# Substitutions in a minibinder against an Actinomycetes S24-like peptidase

The target was an S24-like peptidase from Actinomycetes, possibly a single domain of it.

Target sequence: MSSGDTSGTGRTAGVEALVTPWVVARVAGPSMTPTVRSGDRLLARRVAAGTAVRDGAVVLARFPARPGLLVVKRVRGAVPGGHWVEGDNPFVTDDSRAFGPAVVVGRVVGRLWPRPGRLPCRPA

Starting binder: GPKIIERLNLPLGWTLYVVKQDNGEYIFVFQLGDVFVQAKLEKPNMSAEEMAKFFSEEQIETLTKLVKEEIEKENQ

A model of the two together, with the target as the first chain:
Amino acid sequence: MSSGDTSGTGRTAGVEALVTPWVVARVAGPSMTPTVRSGDRLLARRVAAGTAVRDGAVVLARFPARPGLLVVKRVRGAVPGGHWVEGDNPFVTDDSRAFGPAVVVGRVVGRLWPRPGRLPCRPA
Amino acid sequence: GPKIIERLNLPLGWTLYVVKQDNGEYIFVFQLGDVFVQAKLEKPNMSAEEMAKFFSEEQIETLTKLVKEEIEKENQ
């Protein structure tokens, strides 16, 4: 039996429902560099399905095509079916470009480790 | 059912619970008043003491600040 999720961004509580109003997520993978890096721990506010999220926000999301995977991406816009989300790393396109709209489940409010603070609103 | 394995006091009034779920997996839950924050174990057999080391005083201060600021924004 496989012991874990596939490597990717924002891998957290993969077998457990997100049940508390706030979640700490550890980033796995490079798709949000330089904004966040693999190993960063992020604080997110859970949001109800269908909640509109502003363009440029960093979010926790799921793609319907990849239901076991929780990802960290940046919102580019609301679209039918959810939000169009993309990674900040221009060399990694395994996001809405590959899988279509994502369902946003959390809004990232900041980083707790290794460098505490808020995240940039836009990639430089 | 889920079982609390450990409980630790943290700075600024937080309490950390280590919870073993029925499927054998562990989660951490941080509580301050009615605020609850979950985190998953990063590796097997991580103790509450090890987890507390990841959440230094600086990280707890940042957690507290970010949560309070977001709650204030939501109340406006």
């Amino acid at each position: 039996m496989s012991s874990g999720d596939t490597s990717g961004t924002g891998r957290t509580a993969g077998v457990e429902a997100l049940v508390t109003p706030w979640v700490v997520a550890r980033v796995a993978g490079p798709s949000m560099t330089p904004t966040v890096r693999s190993g960063d721990r992020l604080l997110a506010r859970r949001v109800a399905a269908g909640t509109a999220v502003r363009d440029g926000a960093v979010v926790l999301a799921r793609f319907p095509a990849r239901p076991g995977l929780l990802v960290v991406k940046r919102v580019r816009g609301a679209v039918p079916g959810g939000h169009w989300v993309e990674g900040d790393n221009p060399f990694v396109t395994d996001d809405s470009r590959a899988f279509g709209p994502a369902v946003v489940v959390g809004r990232v409010v900041g980083r707790l480790w290794p460098r505490p603070g808020r995240l940039p609103c836009r990639p430089a | 059912g889920p079982k609390i394995i450990e409980r630790l006091n943290l700075p600024l009034g937080w309490t950390l619970y280590v919870v073993k779920q029925d499927n054998g997996e562990y989660i951490f839950v941080f509580q301050l008043g009615d605020v609850f924050v979950q985190a998953k174990l990063e590796k097997p057999n991580m103790s509450a003491e090890e987890m507390a080391k990841f959440f230094s005083e600086e990280q707890i201060e940042t957690l507290t600040k970010l949560v309070k600021e977001e709650i204030e924004k939501e109340n406006q």

All structures and binding effects here are model predictions, and experiments might show something different.

## 1. Q59S

Q59, in the binder's second helix, rested against target W113. Given Q59S, the model expected improved binding, and this candidate became the reference. The serine hydrogen-bonded to the backbone of target L112, while binder K40 and L66 gained contacts with target S3 and V109. A short polar side chain probably suited the nearby backbone better than a long, flexible one.

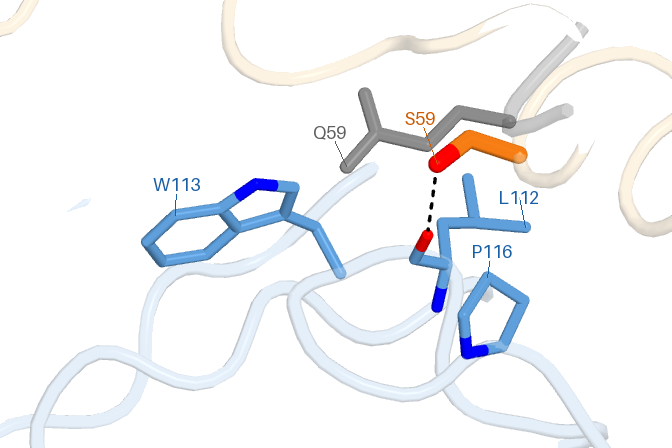
Q59S near target L112, W113 and P116, with the old side chain gray, the new one orange and target residues blue. In every panel, a dashed line is a polar contact in that particular model; the text counts only contacts that most of the models share.

## 2. A39R

A39, on the binder's fourth strand, lay against target V24. A39R sharply lowered predicted affinity. The model could no longer place the binder reliably. Arginine may have been too bulky, and its charge unwelcome near target R26 and R41.

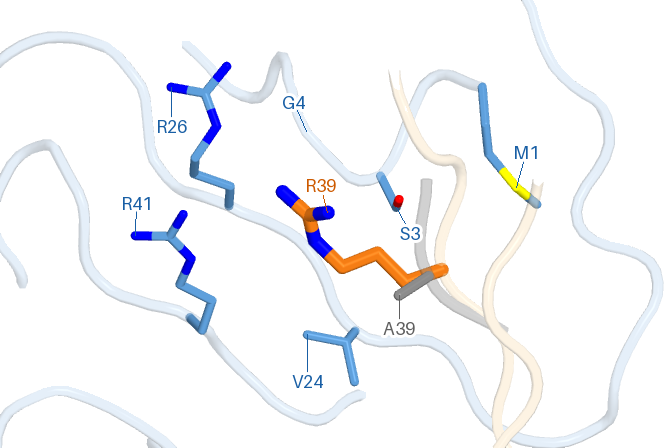
A39R laid onto the reference's pose, near target V24, R26 and R41.

## 3. L66A

L66, in the binder's second helix, nestled against target L43, V109, G110 and R118. With L66A, the binder's predicted grip loosened. Alanine only grazed target W22, L43 and V109, and binder I71 lost contact with W22. The smaller side chain probably left a hydrophobic patch underfilled.

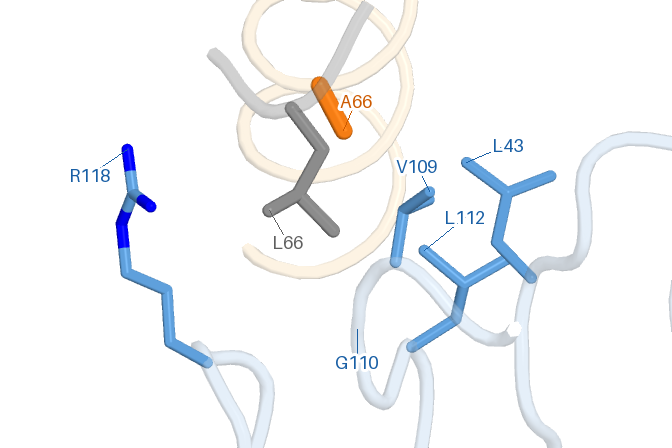
L66A among target L43, V109, G110, L112 and R118.

## 4. E58K

E58, in the same binder helix, touched target P116. The E58K variant was expected to bind more tightly, and it became the reference, carrying Q59S with it. Lysine kept the P116 contact, and binder E42 settled against target R26. No new salt bridge appeared, so the contacts did not clearly explain why reversing the charge helped.

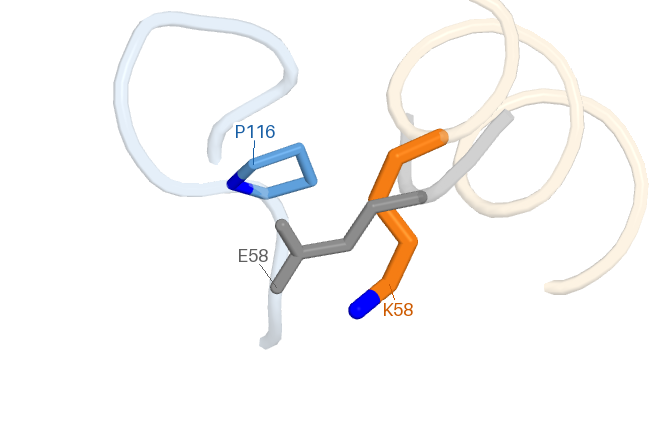
E58K beside target P116.

## 5. Q21L

Q21, on the binder's second strand, had no lasting contact with the target. Q21L was predicted to be on par with the reference and was not kept. Leucine found no partner either, which may explain the tolerance. New contacts from binder F36 to target W22, and binder Q38 to target A17 and L18, brought no net benefit.

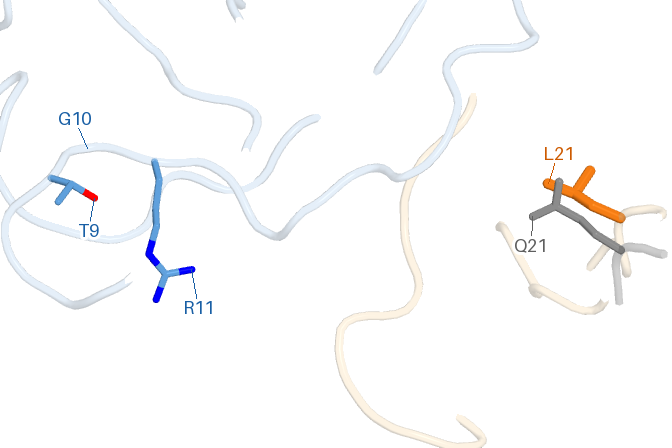
Q21L near target T9, G10 and R11.

## 6. K40E

K40, in the loop after the binder's fourth strand, held no consistent target contact in the reference. Given K40E, the model expected greatly diminished binding. Glutamate just brushed target V24, and the binder shifted. Binder Q38 lost its backbone hydrogen bond to target T20, though binder A39 and F54 gained contacts with target V24 and W113. The charge reversal may have disturbed how the strand sat.

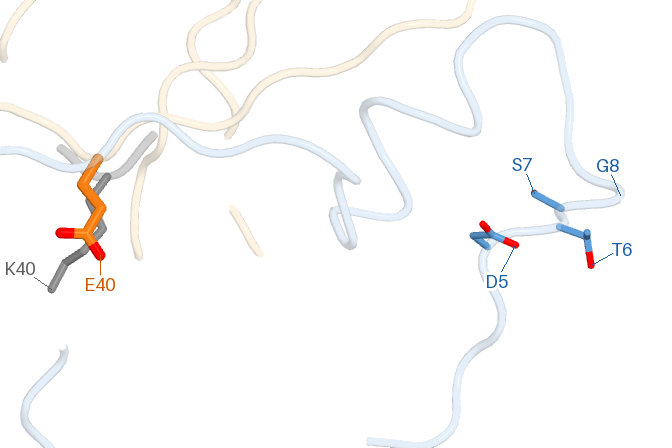
K40E near target D5, T6, S7 and G8.

## 7. F36L

F36, on the binder's fourth strand, leaned on target T20. F36L left predicted affinity about unchanged and was not adopted. Leucine made the same contact, suggesting that an aromatic ring was unnecessary here.

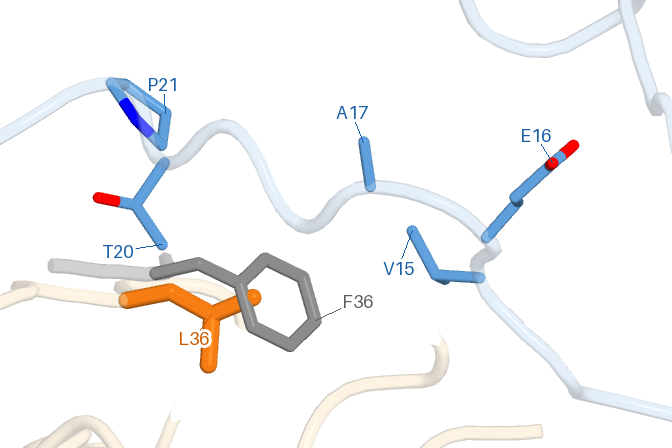
F36L near target A17, T20 and P21.

## 8. I27V

I27, on the binder's third strand, did not reliably touch the target. After I27V, the modelled grip was much as before, and the reference stayed. Valine grazed target L18, which binder Q21 now also contacted. Losing one carbon at the interface's margin apparently mattered little.

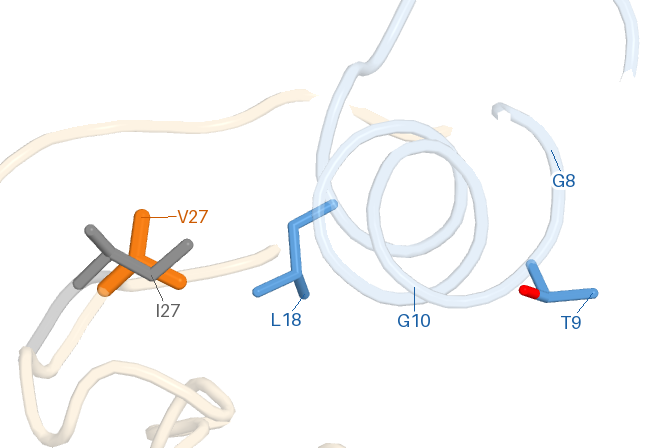
I27V near target G8, T9, G10 and L18.

## 9. A39M

In the current reference, binder A39 touched target V24 only lightly. The A39M variant was expected to bind more weakly. Methionine pressed against V24, and binder F54 gained a backbone hydrogen bond to target W113. However, binder F55 lost contact with V24, and binder E42 no longer lay against target R26. Together with A39R, this suggested that long side chains here crowd their neighbours, charged or not.

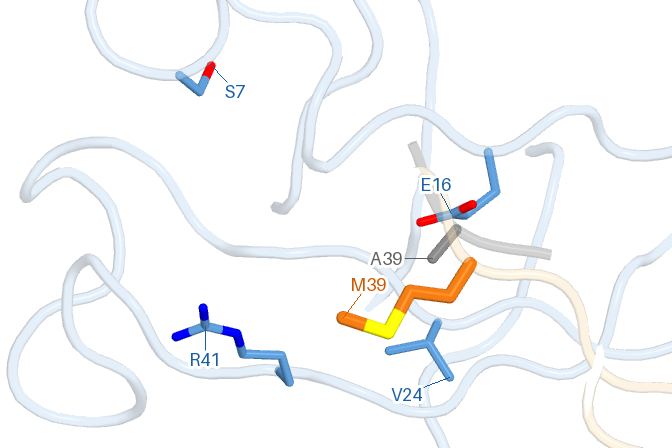
A39M near target V24 and R41.

## 10. V18K

V18, on the binder's second strand, sat away from the target. V18K was predicted to roughly match the reference and was not carried forward. Lysine also stayed clear of the target, so its charge probably had little to act on.

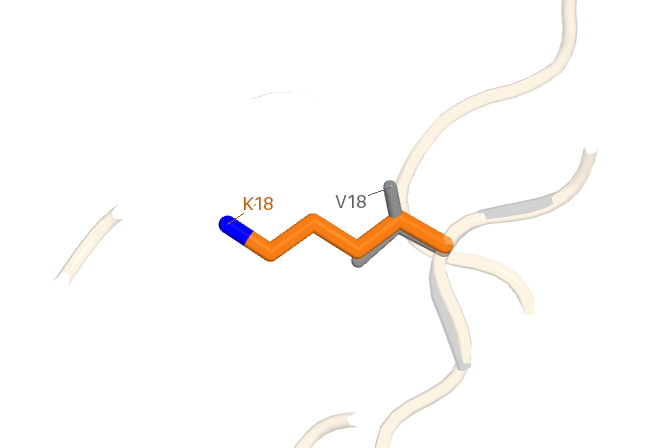
V18K with the old binder laid onto the new pose, and no target residue close enough to draw.

## 11. E70R

E70, in the binder's second helix, lay against target W22 and V109 and formed a salt bridge with target R107. Given E70R, the model expected diminished binding. Arginine preserved both nonpolar contacts but put a positive charge beside R107. Trading attraction for repulsion was the likely cost.

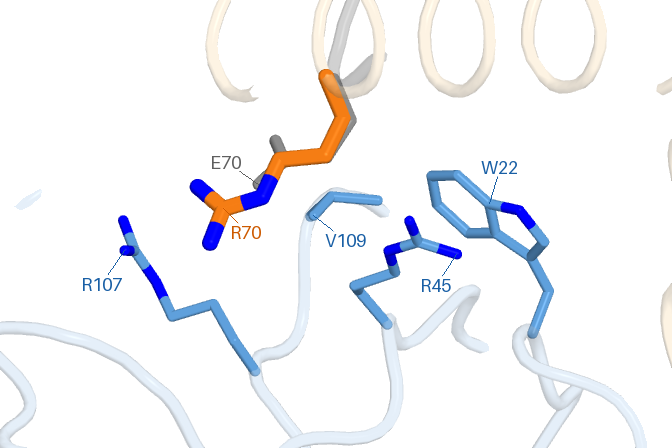
E70R among target W22, R45, R107 and V109.

## 12. I4L

I4, on the binder's first strand, made no regular contact with the target. I4L lowered predicted affinity by a large margin. Leucine made none either, yet the binder moved, and target V24 gained contact with binder A39 while losing binder F55. The contacts did not explain so large an effect, though strands generally favor β-branched residues like isoleucine, and the binder's own fold may have suffered.

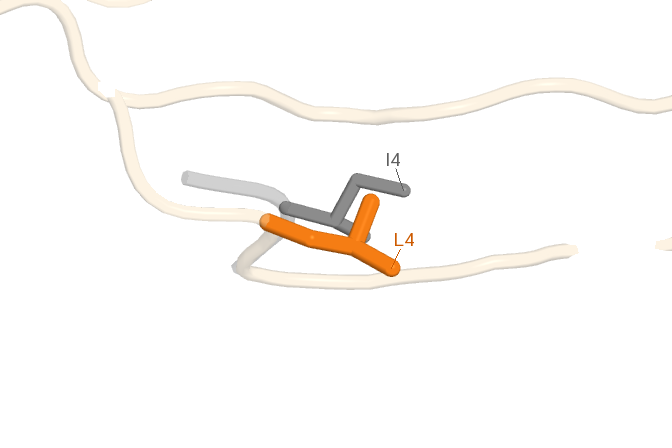
I4L with the old binder laid onto the new pose, and no target residue within drawing range.

## 13. Q31M

Q31, on the binder's third strand, had no stable partner on the target. With Q31M, the computed grip loosened. Methionine gained no partner, while binder Q38 lost its backbone hydrogen bond to target T20 and binder E42 lost its salt bridge to target R26. The effect seemed indirect, and its route was unclear.

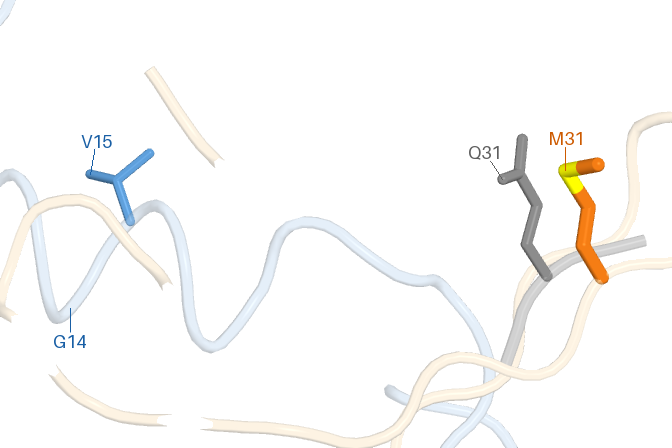
Q31M near target G14 and V15.

## 14. V37K

V37, on the binder's fourth strand, fitted against target W22 and V23. The V37K variant was expected to bind far more weakly. No trustworthy arrangement of the complex emerged. Lysine probably forced a charge into a hydrophobic spot where the two proteins' strands paired.

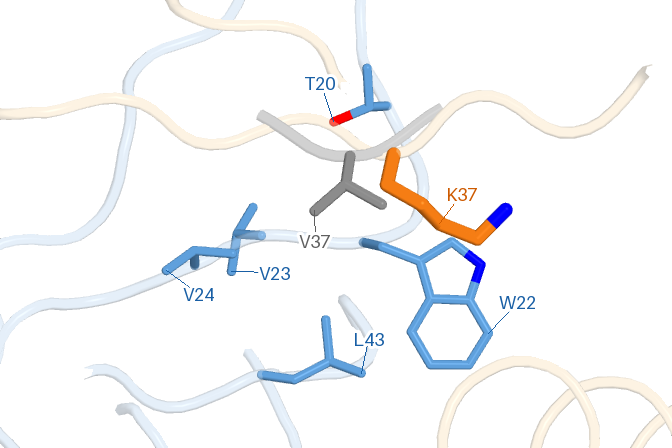
V37K laid onto the reference's pose, near target W22, V23, V24 and L43.

## 15. Q38T

Binder Q38 paired backbone to backbone with target W22 and V24, and both touched and hydrogen-bonded to target T20. Q38T was predicted to bind about as well as the reference and was not kept. Threonine retained the strand pairing and part of the hydrogen bonding to T20, and it reached target L18. The backbone pairing probably mattered more than which polar side chain sat here.

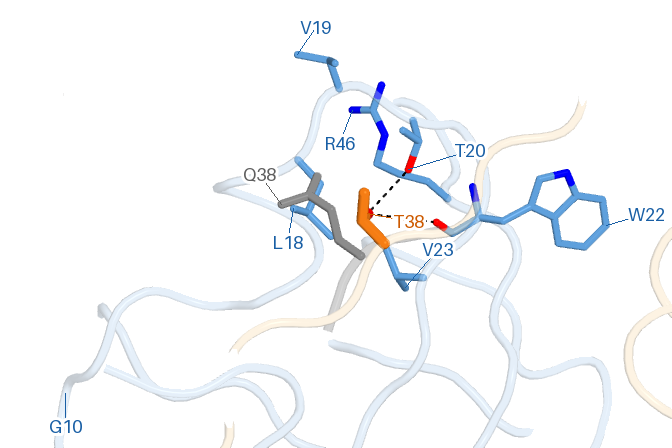
Q38T near target L18, T20, W22 and V23.

## 16. E74D

E74, late in the binder's second helix, formed a salt bridge with target R45. Given E74D, the model expected essentially unaltered binding, and the reference stood. Aspartate kept the bridge, and binder E70 added a salt bridge and a backbone hydrogen bond to R45. Either acid seemed able to serve.

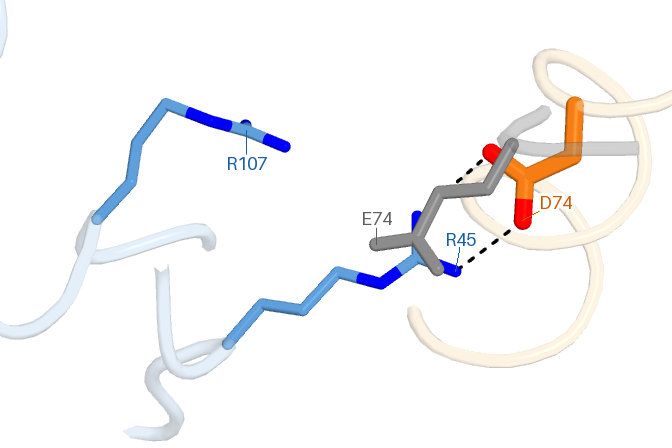
E74D beside target R45 and R107.

## What the predictions favor for this target

The best design combined Q59S and E58K. It was predicted to bind far better than the starting binder, with a confidently modelled interface.

Final binder: GPKIIERLNLPLGWTLYVVKQDNGEYIFVFQLGDVFVQAKLEKPNMSAEEMAKFFSEKSIETLTKLVKEEIEKENQ

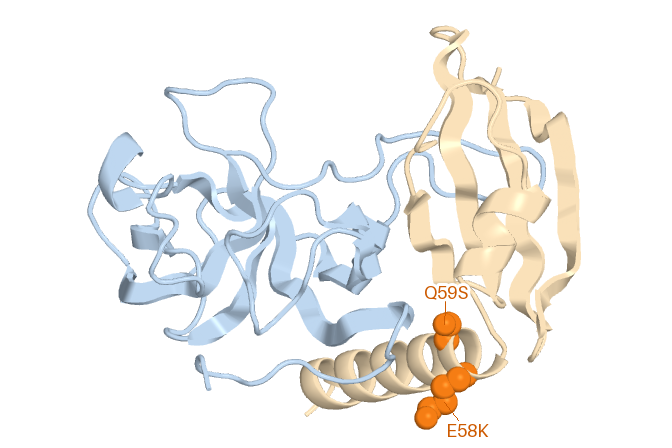
The final complex, with the target pale blue, the binder pale orange and the E58K and Q59S side chains as orange spheres.

The predictions favored a binder strand paired with target W22 through V24. Along it, binder position 36 took phenylalanine or leucine, 37 suited a hydrophobic valine, 38 took glutamine or threonine, and 39 did best as a small alanine.

On the binder's second helix, they favored a substantial hydrophobic side chain at 66 against target L43 and V109, serine at 59 to reach the target's L112 backbone, and lysine over glutamate at 58. Binder F54, F55, L63, V67 and I71 supplied further nonpolar contact but were never varied.

The target's arginines paired with binder acids: E42 with R26 and R41, E69 with R118, E70 with R107, and E74 with R45. Only the last two acids were tested, with 70 rejecting a positive charge and 74 tolerating aspartate.

The predictions argued against long side chains at binder position 39, positive charge at 37 or 70, and shrinking 66. K40E, I4L and Q31M also weakened predicted binding, so a residue without a firm target contact was not necessarily free to change.